Designing an antibody against a lysine-rich patch

A cluster of lysines poses two chemical problems at once: each side chain ends in a positive charge, yet reaches it through a stretch of hydrocarbon. On the ascorbate-specific PTS system EIIA component from the Terrabacteria group, such a cluster lies beside loops that mix aromatic and polar groups. Here an antibody Fv is fitted to that site. All structures and binding outcomes are computed predictions, untested by experiment.

Target: MSSLNTILPREQIQVIEKMDSWQDAAKLAGQPLLKKGFITKNYIQSVIQSVNDYGPYMVIADYFALLHARPGEGVNHQSISLLVIKEPVDMLGKPVKIFMVLAAEDNQSHLDSLQKIMAIFMEPQNYQLILNGSKEEIITLFSERGIE

Starting design: VH: QVQLTESGPGLVAPSQSLSITCTVSGFSLTDYGVHWVRQPPGKGLEWLVVIWWDDDKYYNSALKSRLSISKDNSKSQVFLKMNSLQTDDTAMYYCAREAFFDYWGQGTTLTVSS VL: DIELTQSPATLSVTPGDSVSLSCRASQSIDSILHWYQQKSHESPRLLIKYAKSLESGIPSRFSGSGSGTDFTLSINSVETEDFGMYFCQQSSLDSFTFGGGTKLEIK

In silico complex, binder last:
Amino acid sequence: MSSLNTILPREQIQVIEKMDSWQDAAKLAGQPLLKKGFITKNYIQSVIQSVNDYGPYMVIADYFALLHARPGEGVNHQSISLLVIKEPVDMLGKPVKIFMVLAAEDNQSHLDSLQKIMAIFMEPQNYQLILNGSKEEIITLFSERGIE
Amino acid sequence: QVQLTESGPGLVAPSQSLSITCTVSGFSLTDYGVHWVRQPPGKGLEWLVVIWWDDDKYYNSALKSRLSISKDNSKSQVFLKMNSLQTDDTAMYYCAREAFFDYWGQGTTLTVSS
Amino acid sequence: DIELTQSPATLSVTPGDSVSLSCRASQSIDSILHWYQQKSHESPRLLIKYAKSLESGIPSRFSGSGSGTDFTLSINSVETEDFGMYFCQQSSLDSFTFGGGTKLEIK
């Protein structure tokens, strides 16, 4: 059993003040994974295209978009990144501050990672810290969600 | 067809600076990171530096004080400078792309000798 | 600093032999390890990415395994074209460290 900081290390967490568009937010959220080679450019383009085709269905809670495409396509390694933007970004009529990219090699890995991440977000105090906290506070939160 | 081609001075005196260029084709520097890797004669590979599409740069920590990297997206060129050359900087210098180096240039030889 | 230690330094074999090359990381790098072949007077060539994913165009006699700190490149039934240097490389952080290499040579 590994801590969440193994799958969401500090270099895959970004906190910024403002972003002009959700498409730019999606691209920025994916950059740490692209630089590590965990995903291809096509993965982020598939996310953006799916939202363009089907609407903002990736907004799964207030201010929270879970950006994902088909497991295996454009995914070289199971990975997660987090971008928090202090000013809400409009995503086709929905305000979003939390852009999490989830890349899975297969359906089983996808489900396992999602369960771990959602456990953090189901606690209201954790959710508020992610929305409003500093980068270091957010990193500490994911570091403390360990093996237990 | 993805291609990377290195060019440089070949021979440089000790204490001088190296300037070498990687010219790329078949892809855009606005989409991919480019690395420099060197190989002394008969020895292994040593990663030096990367420049990413957004100008973010990561350096081999042992060499950081002597290295600089830049690029010109419109010319499809990446530039490496290395200061204070010594004879043990004699090597083949390669450029390569991505995090898992899927394409490499043919390399350019640098000899540091008086 | 992540160090990669490759062993053995040299491996002498006869064509047709099957071999395994080792790469050990000084700390866990998950599966974020890549393998390269370099023949005499050539640039390195990517063989395997992410410990076990065979690169397109690479013969299936090459395979990779491992995770964490211990990684293996296997060549089933070595062919004469396989002699040369083999390097491992990690990209798990903001560095891209190579191992020292293993020379595969004809016995």

Numbering is sequential along each chain. Antibody residues are marked VH or VL, and unmarked residues belong to the target. Each candidate is built on, and compared with, the best design so far, and only improvements carry forward.

1. What happens with arginine in place of VH Tyr32 and phenylalanine in place of VL Tyr50? Result: predicted binding is improved, and both changes stay. In CDR-L2, VL Phe50 gives up hydrogen bonds to the Lys36 and Gly37 backbone but lies against Gly37, Phe38, Asn76 and His77, while VL Asp30 gains a hydrogen bond to His77. VH position 32 makes no lasting contact either way, so the plain ring is the likelier cause.

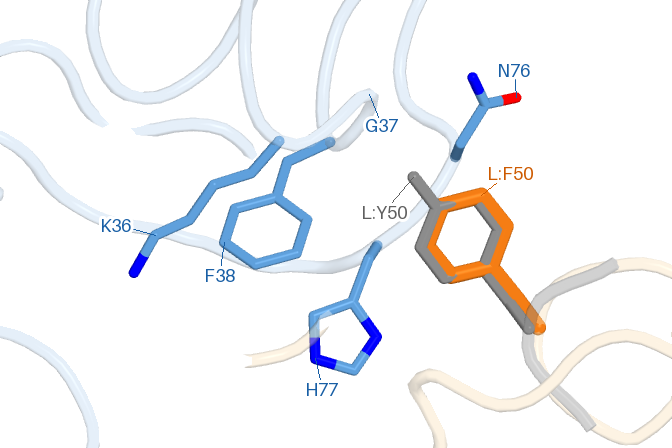
Phenylalanine in place of VL Tyr50 near Gly37, Phe38 and His77, with the old side chain gray, the new orange and target residues blue. The close-ups each come from a single predicted structure, whose polar contacts are dashed; some don't hold up in repeat predictions, and the text doesn't count them.

2. What about tyrosine in place of both VH Trp52 and VH Phe100? Result: the pair improves predicted binding and is kept. VH Tyr52 in CDR-H2 still rests on Lys35, and VH Tyr100 in CDR-H3 on Gly37. VL Ser31 picks up a hydrogen bond to His77, which may help, though the tyrosines' own contacts explain little.

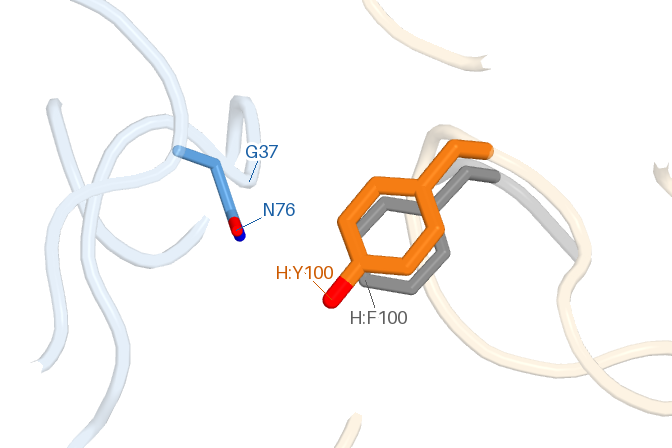
Tyrosine in place of VH Phe100, with Gly37 and Asn76.

3. How does serine in place of VL Asp30 fare with tyrosine in place of VL Phe50? Result: predicted binding is reduced. The tyrosine recovers its backbone hydrogen bonds, but VL positions 30 and 31 in CDR-L1 lose theirs to His77. Burying a hydroxyl means stripping away water, a cost the recovered bonds may not repay.

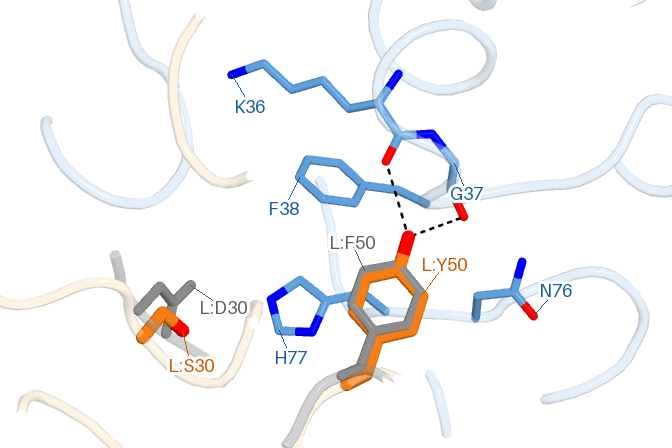
Tyrosine in place of VL Phe50 and serine in place of VL Asp30, with Lys36, Gly37 and His77.

4. What follows from phenylalanine in place of VH Tyr52 and arginine in place of VH Asp54? Result: predicted binding is sharply reduced. The ring still meets Lys35, but the aspartate's salt bridge to it disappears, and the arginine only grazes Leu28 and Gln31. VL Ser31 also loses its hydrogen bond. A positive charge beside lysine is a plausible culprit.

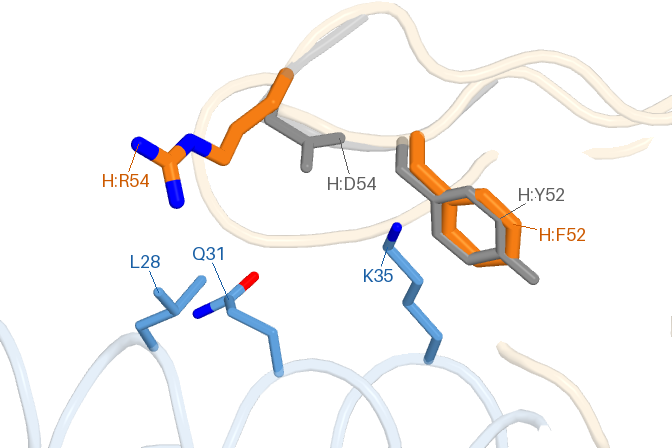
Phenylalanine in place of VH Tyr52 and arginine in place of VH Asp54, with Leu28, Gln31 and Lys35.

5. What if methionine stands in place of VH Tyr52, and serine in place of VH Ala99? Result: a large reduction in predicted binding. The serine bonds to the Lys36 backbone, but methionine hardly reaches Lys35. Hydrogen bonds elsewhere form with Lys41 and Asn76 and break with Gln31 and His77. A flexible chain may support lysine less well than a flat ring.

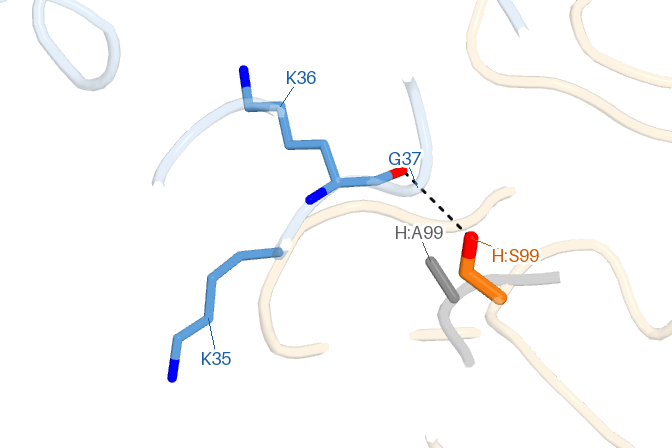
Serine in place of VH Ala99, with Lys35, Lys36 and Gly37.

6. How about serine in place of VL Asp30 and phenylalanine in place of VL Ile32? Result: this candidate's predicted binding is greatly reduced. The serine loses the bond to His77, and the phenylalanine keeps Phe38 but trades His77 for Lys36. Retreating from the histidine may outweigh a new hydrogen bond from VH Tyr100 to Asn76.

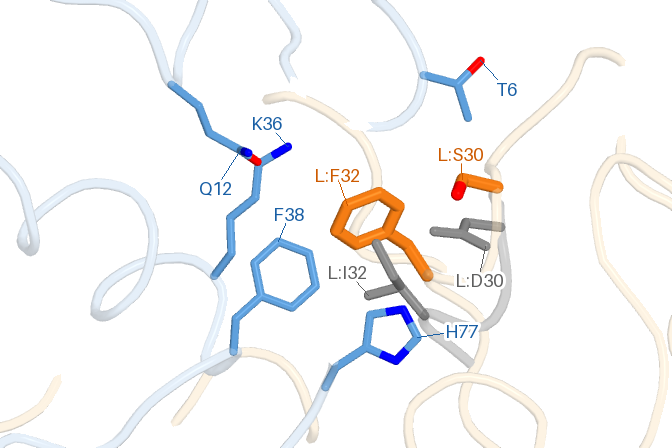
Phenylalanine in place of VL Ile32 and serine in place of VL Asp30, with Lys36, Phe38 and His77.

7. What comes of leucine in place of VH Asp56 and glycine in place of VL Ile32? Result: reduced predicted binding. Leucine cannot keep the salt bridge to Lys35, and glycine has no side chain to cover Phe38 and His77. The CDR-L1 hydrogen bonds to His77 vanish too. New contacts with Asn76 apparently fail to compensate.

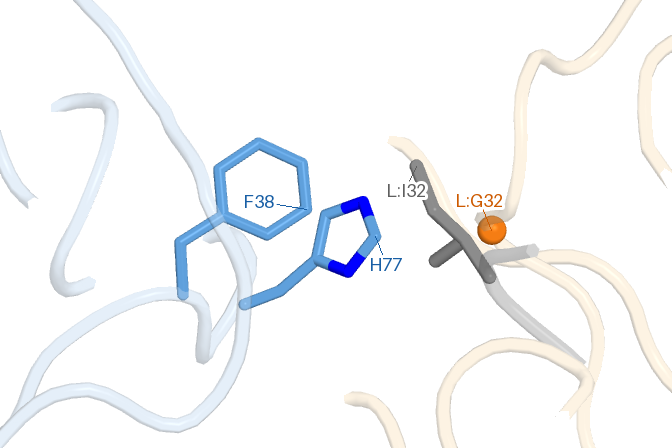
Glycine in place of VL Ile32, with Phe38 and His77.

8. What do methionine in place of VH Trp53 and histidine in place of VL Asp30 do? Result: predicted binding is essentially unchanged, so neither is kept. Methionine preserves contact with Leu34 and Lys35, and VH Asp54 takes over the tryptophan's hydrogen bonding to Gln31, perhaps cushioning the change. VL His30 merely brushes Thr6, suggesting that the aspartate's bond to His77 is dispensable.

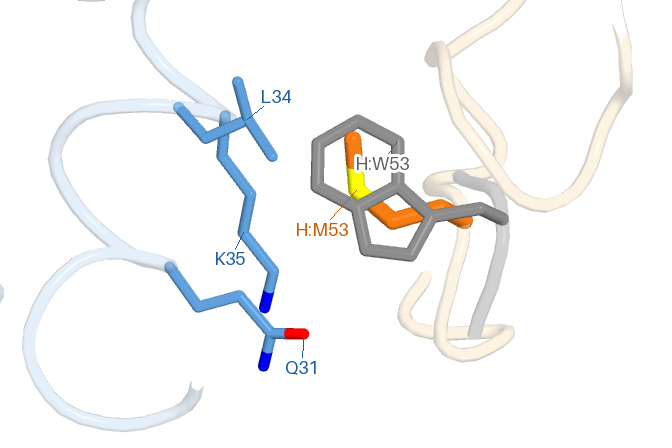
Methionine in place of VH Trp53, with Gln31, Leu34 and Lys35.

9. What happens with tyrosine in place of VH Arg32 and valine in place of VL Asp30? Result: predicted binding is improved, making this the best design so far. The restored VH Tyr32 has no stable contact, and the valine only skims Thr6 and His77. The benefit may be indirect, since VL Leu93 in CDR-L3 now settles against Glu11 and Lys35.

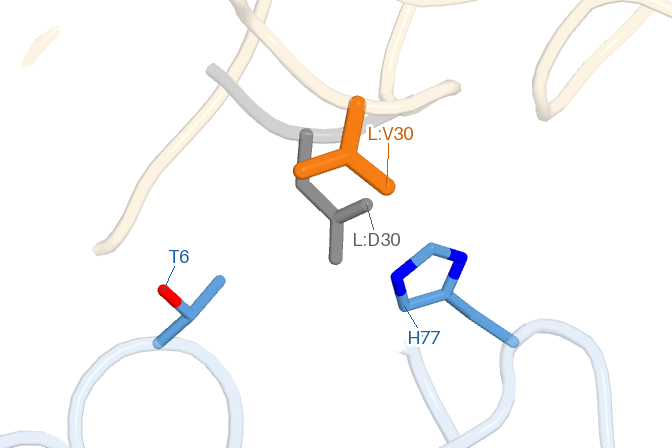
Valine in place of VL Asp30, with Thr6 and His77.

10. How does aspartate in place of VH Tyr100 fare with isoleucine in place of VL Phe50? Result: predicted binding is severely reduced. Both old rings lie against Gly37, with VL Phe50 also covering Phe38, Asn76 and His77. This candidate cannot be placed reliably on the target, so its contacts are unknown, but losing both flat surfaces may undermine the fit.

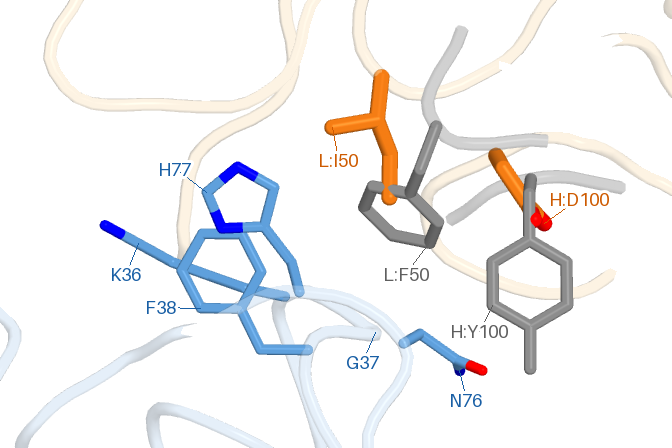
Isoleucine in place of VL Phe50 and aspartate in place of VH Tyr100, with Gly37, Phe38 and Asn76.

11. What about tyrosine in place of VH Trp53 and phenylalanine in place of VH Tyr100? Result: together they greatly reduce predicted binding. The new rings still touch Leu34, Lys35 and Gly37, but the tryptophan's hold on Gln31 is gone. VH Asp31 also stops packing against Lys41, and VL Ser31 loses its bond to His77. Aromatic character alone seems insufficient.

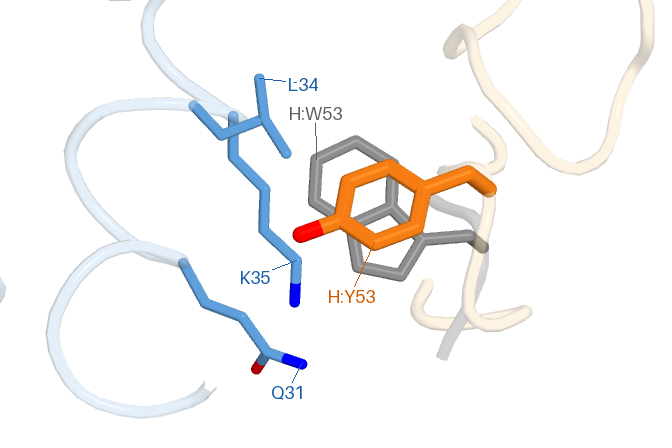
Tyrosine in place of VH Trp53, with Gln31, Leu34 and Lys35.

12. What if phenylalanine goes in place of VL Ser31, and valine in place of VL Ile32? Result: predicted binding is much reduced. The phenylalanine touches His77 without the serine's hydrogen bond, and the shorter valine reaches only Phe38. Contacts gained with Thr6 and Asn76 seem unable to offset a poorer fit around the histidine.

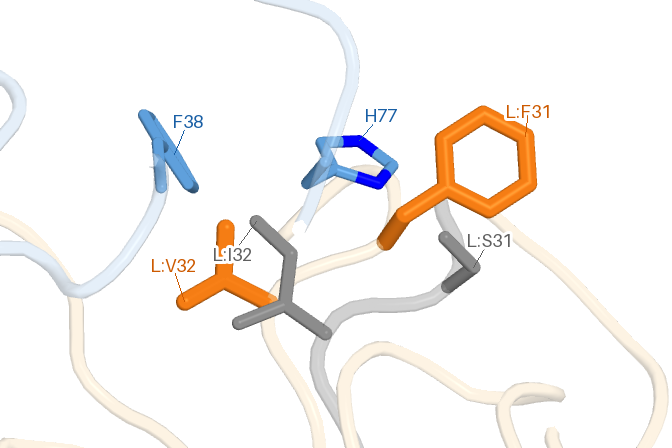
Valine in place of VL Ile32 and phenylalanine in place of VL Ser31, with Phe38 and His77.

13. What follows from serine in place of VH Ala99 and tryptophan in place of VH Tyr100? Result: a steep reduction in predicted binding. Where alanine sits lightly against the target, serine bonds to the Lys35 backbone, and tryptophan stays on Gly37. VL Ser31, however, loses its bond to His77. Extra bulk or polarity in CDR-H3 may shift the neighboring loops.

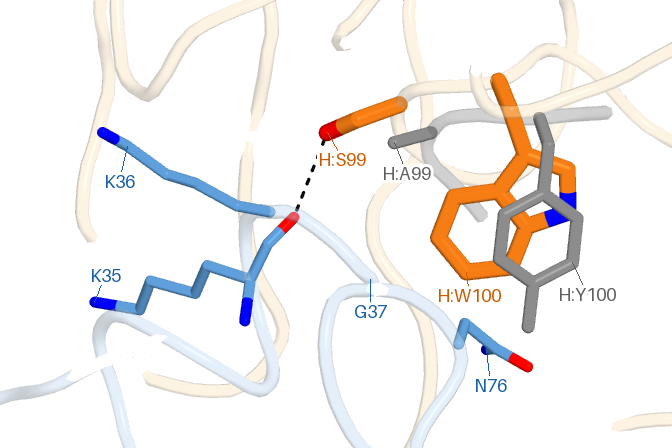
Serine in place of VH Ala99 and tryptophan in place of VH Tyr100, with Lys35, Lys36 and Gly37.

14. How about threonine in place of VL Ser31 and tyrosine in place of VL Phe50? Result: the pair reduces predicted binding. Threonine keeps the His77 hydrogen bond and tyrosine adds bonds to the Lys36 and Gly37 backbone, so the contacts offer no clear reason. Candidates 1 and 3 also point toward phenylalanine over tyrosine here, though that change is never tested alone.

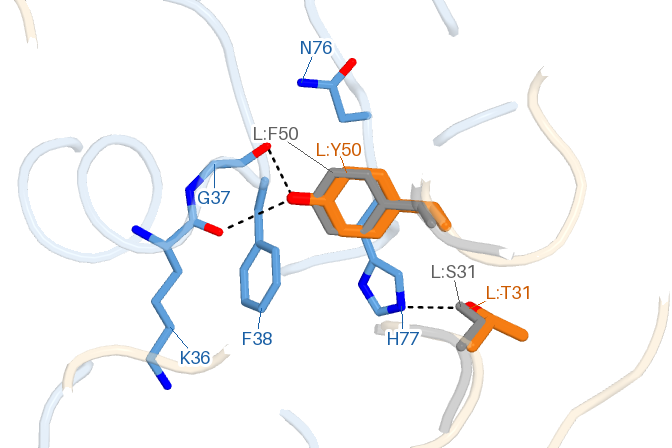
Tyrosine in place of VL Phe50 and threonine in place of VL Ser31, with Lys36, Gly37 and His77.

15. What comes of phenylalanine in place of VH Tyr52 and isoleucine in place of VL Ser31? Result: predicted binding is strongly reduced. The ring stays on Lys35, while isoleucine touches His77 without a hydrogen bond. VL Ile32 slips off His77, and VL Leu93 leaves Glu11 and Lys35. These losses probably outweigh new contacts with Thr6, Lys36 and Asn76.

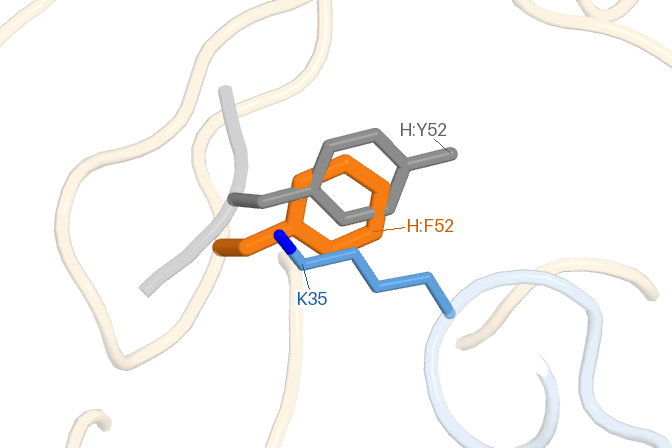
Phenylalanine in place of VH Tyr52, with Lys35.

The best design overall is candidate 9, with predicted binding greatly improved over the start. Its retained changes are VH Tyr52, VH Tyr100, VL Val30 and VL Phe50, and its interface is modelled with confidence.

Final design: VH: QVQLTESGPGLVAPSQSLSITCTVSGFSLTDYGVHWVRQPPGKGLEWLVVIYWDDDKYYNSALKSRLSISKDNSKSQVFLKMNSLQTDDTAMYYCAREAYFDYWGQGTTLTVSS VL: DIELTQSPATLSVTPGDSVSLSCRASQSIVSILHWYQQKSHESPRLLIKFAKSLESGIPSRFSGSGSGTDFTLSINSVETEDFGMYFCQQSSLDSFTFGGGTKLEIK

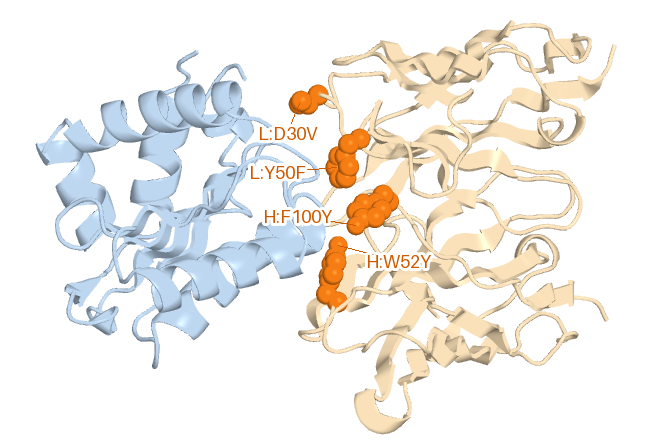
The final complex, with the target pale blue, the antibody pale orange and side chains that differ from the start as orange spheres.

What does this target want from a binder? Around the lysines, the predictions favor acids alongside rings. VH Asp54 and VH Asp56 pair with Lys35, and VH Asp31 with Lys41. VH Tyr52, VH Trp53 and VL Leu93 surround Lys35, with the tryptophan also bonding to Gln31.

Along the target's loops, they favor VH Tyr100 and VL Phe50 as flat covers for Gly37, the nonpolar VL Ile32 spanning Phe38 and His77, and the small VL Ser31 hydrogen bonding to His77. VL position 30 needs no acid.

Because the changes come in pairs, individual blame is uncertain. Still, the predictions argue against removing the CDR-H2 acids, replacing VH Tyr52 or VH Tyr100, putting serine at VH position 99, placing nonpolar bulk at VL position 31, or resizing VL Ile32. An extra hydrogen bond is no guarantee either: every candidate that adds one to the target's backbone at Lys35, Lys36 or Gly37 has reduced predicted binding.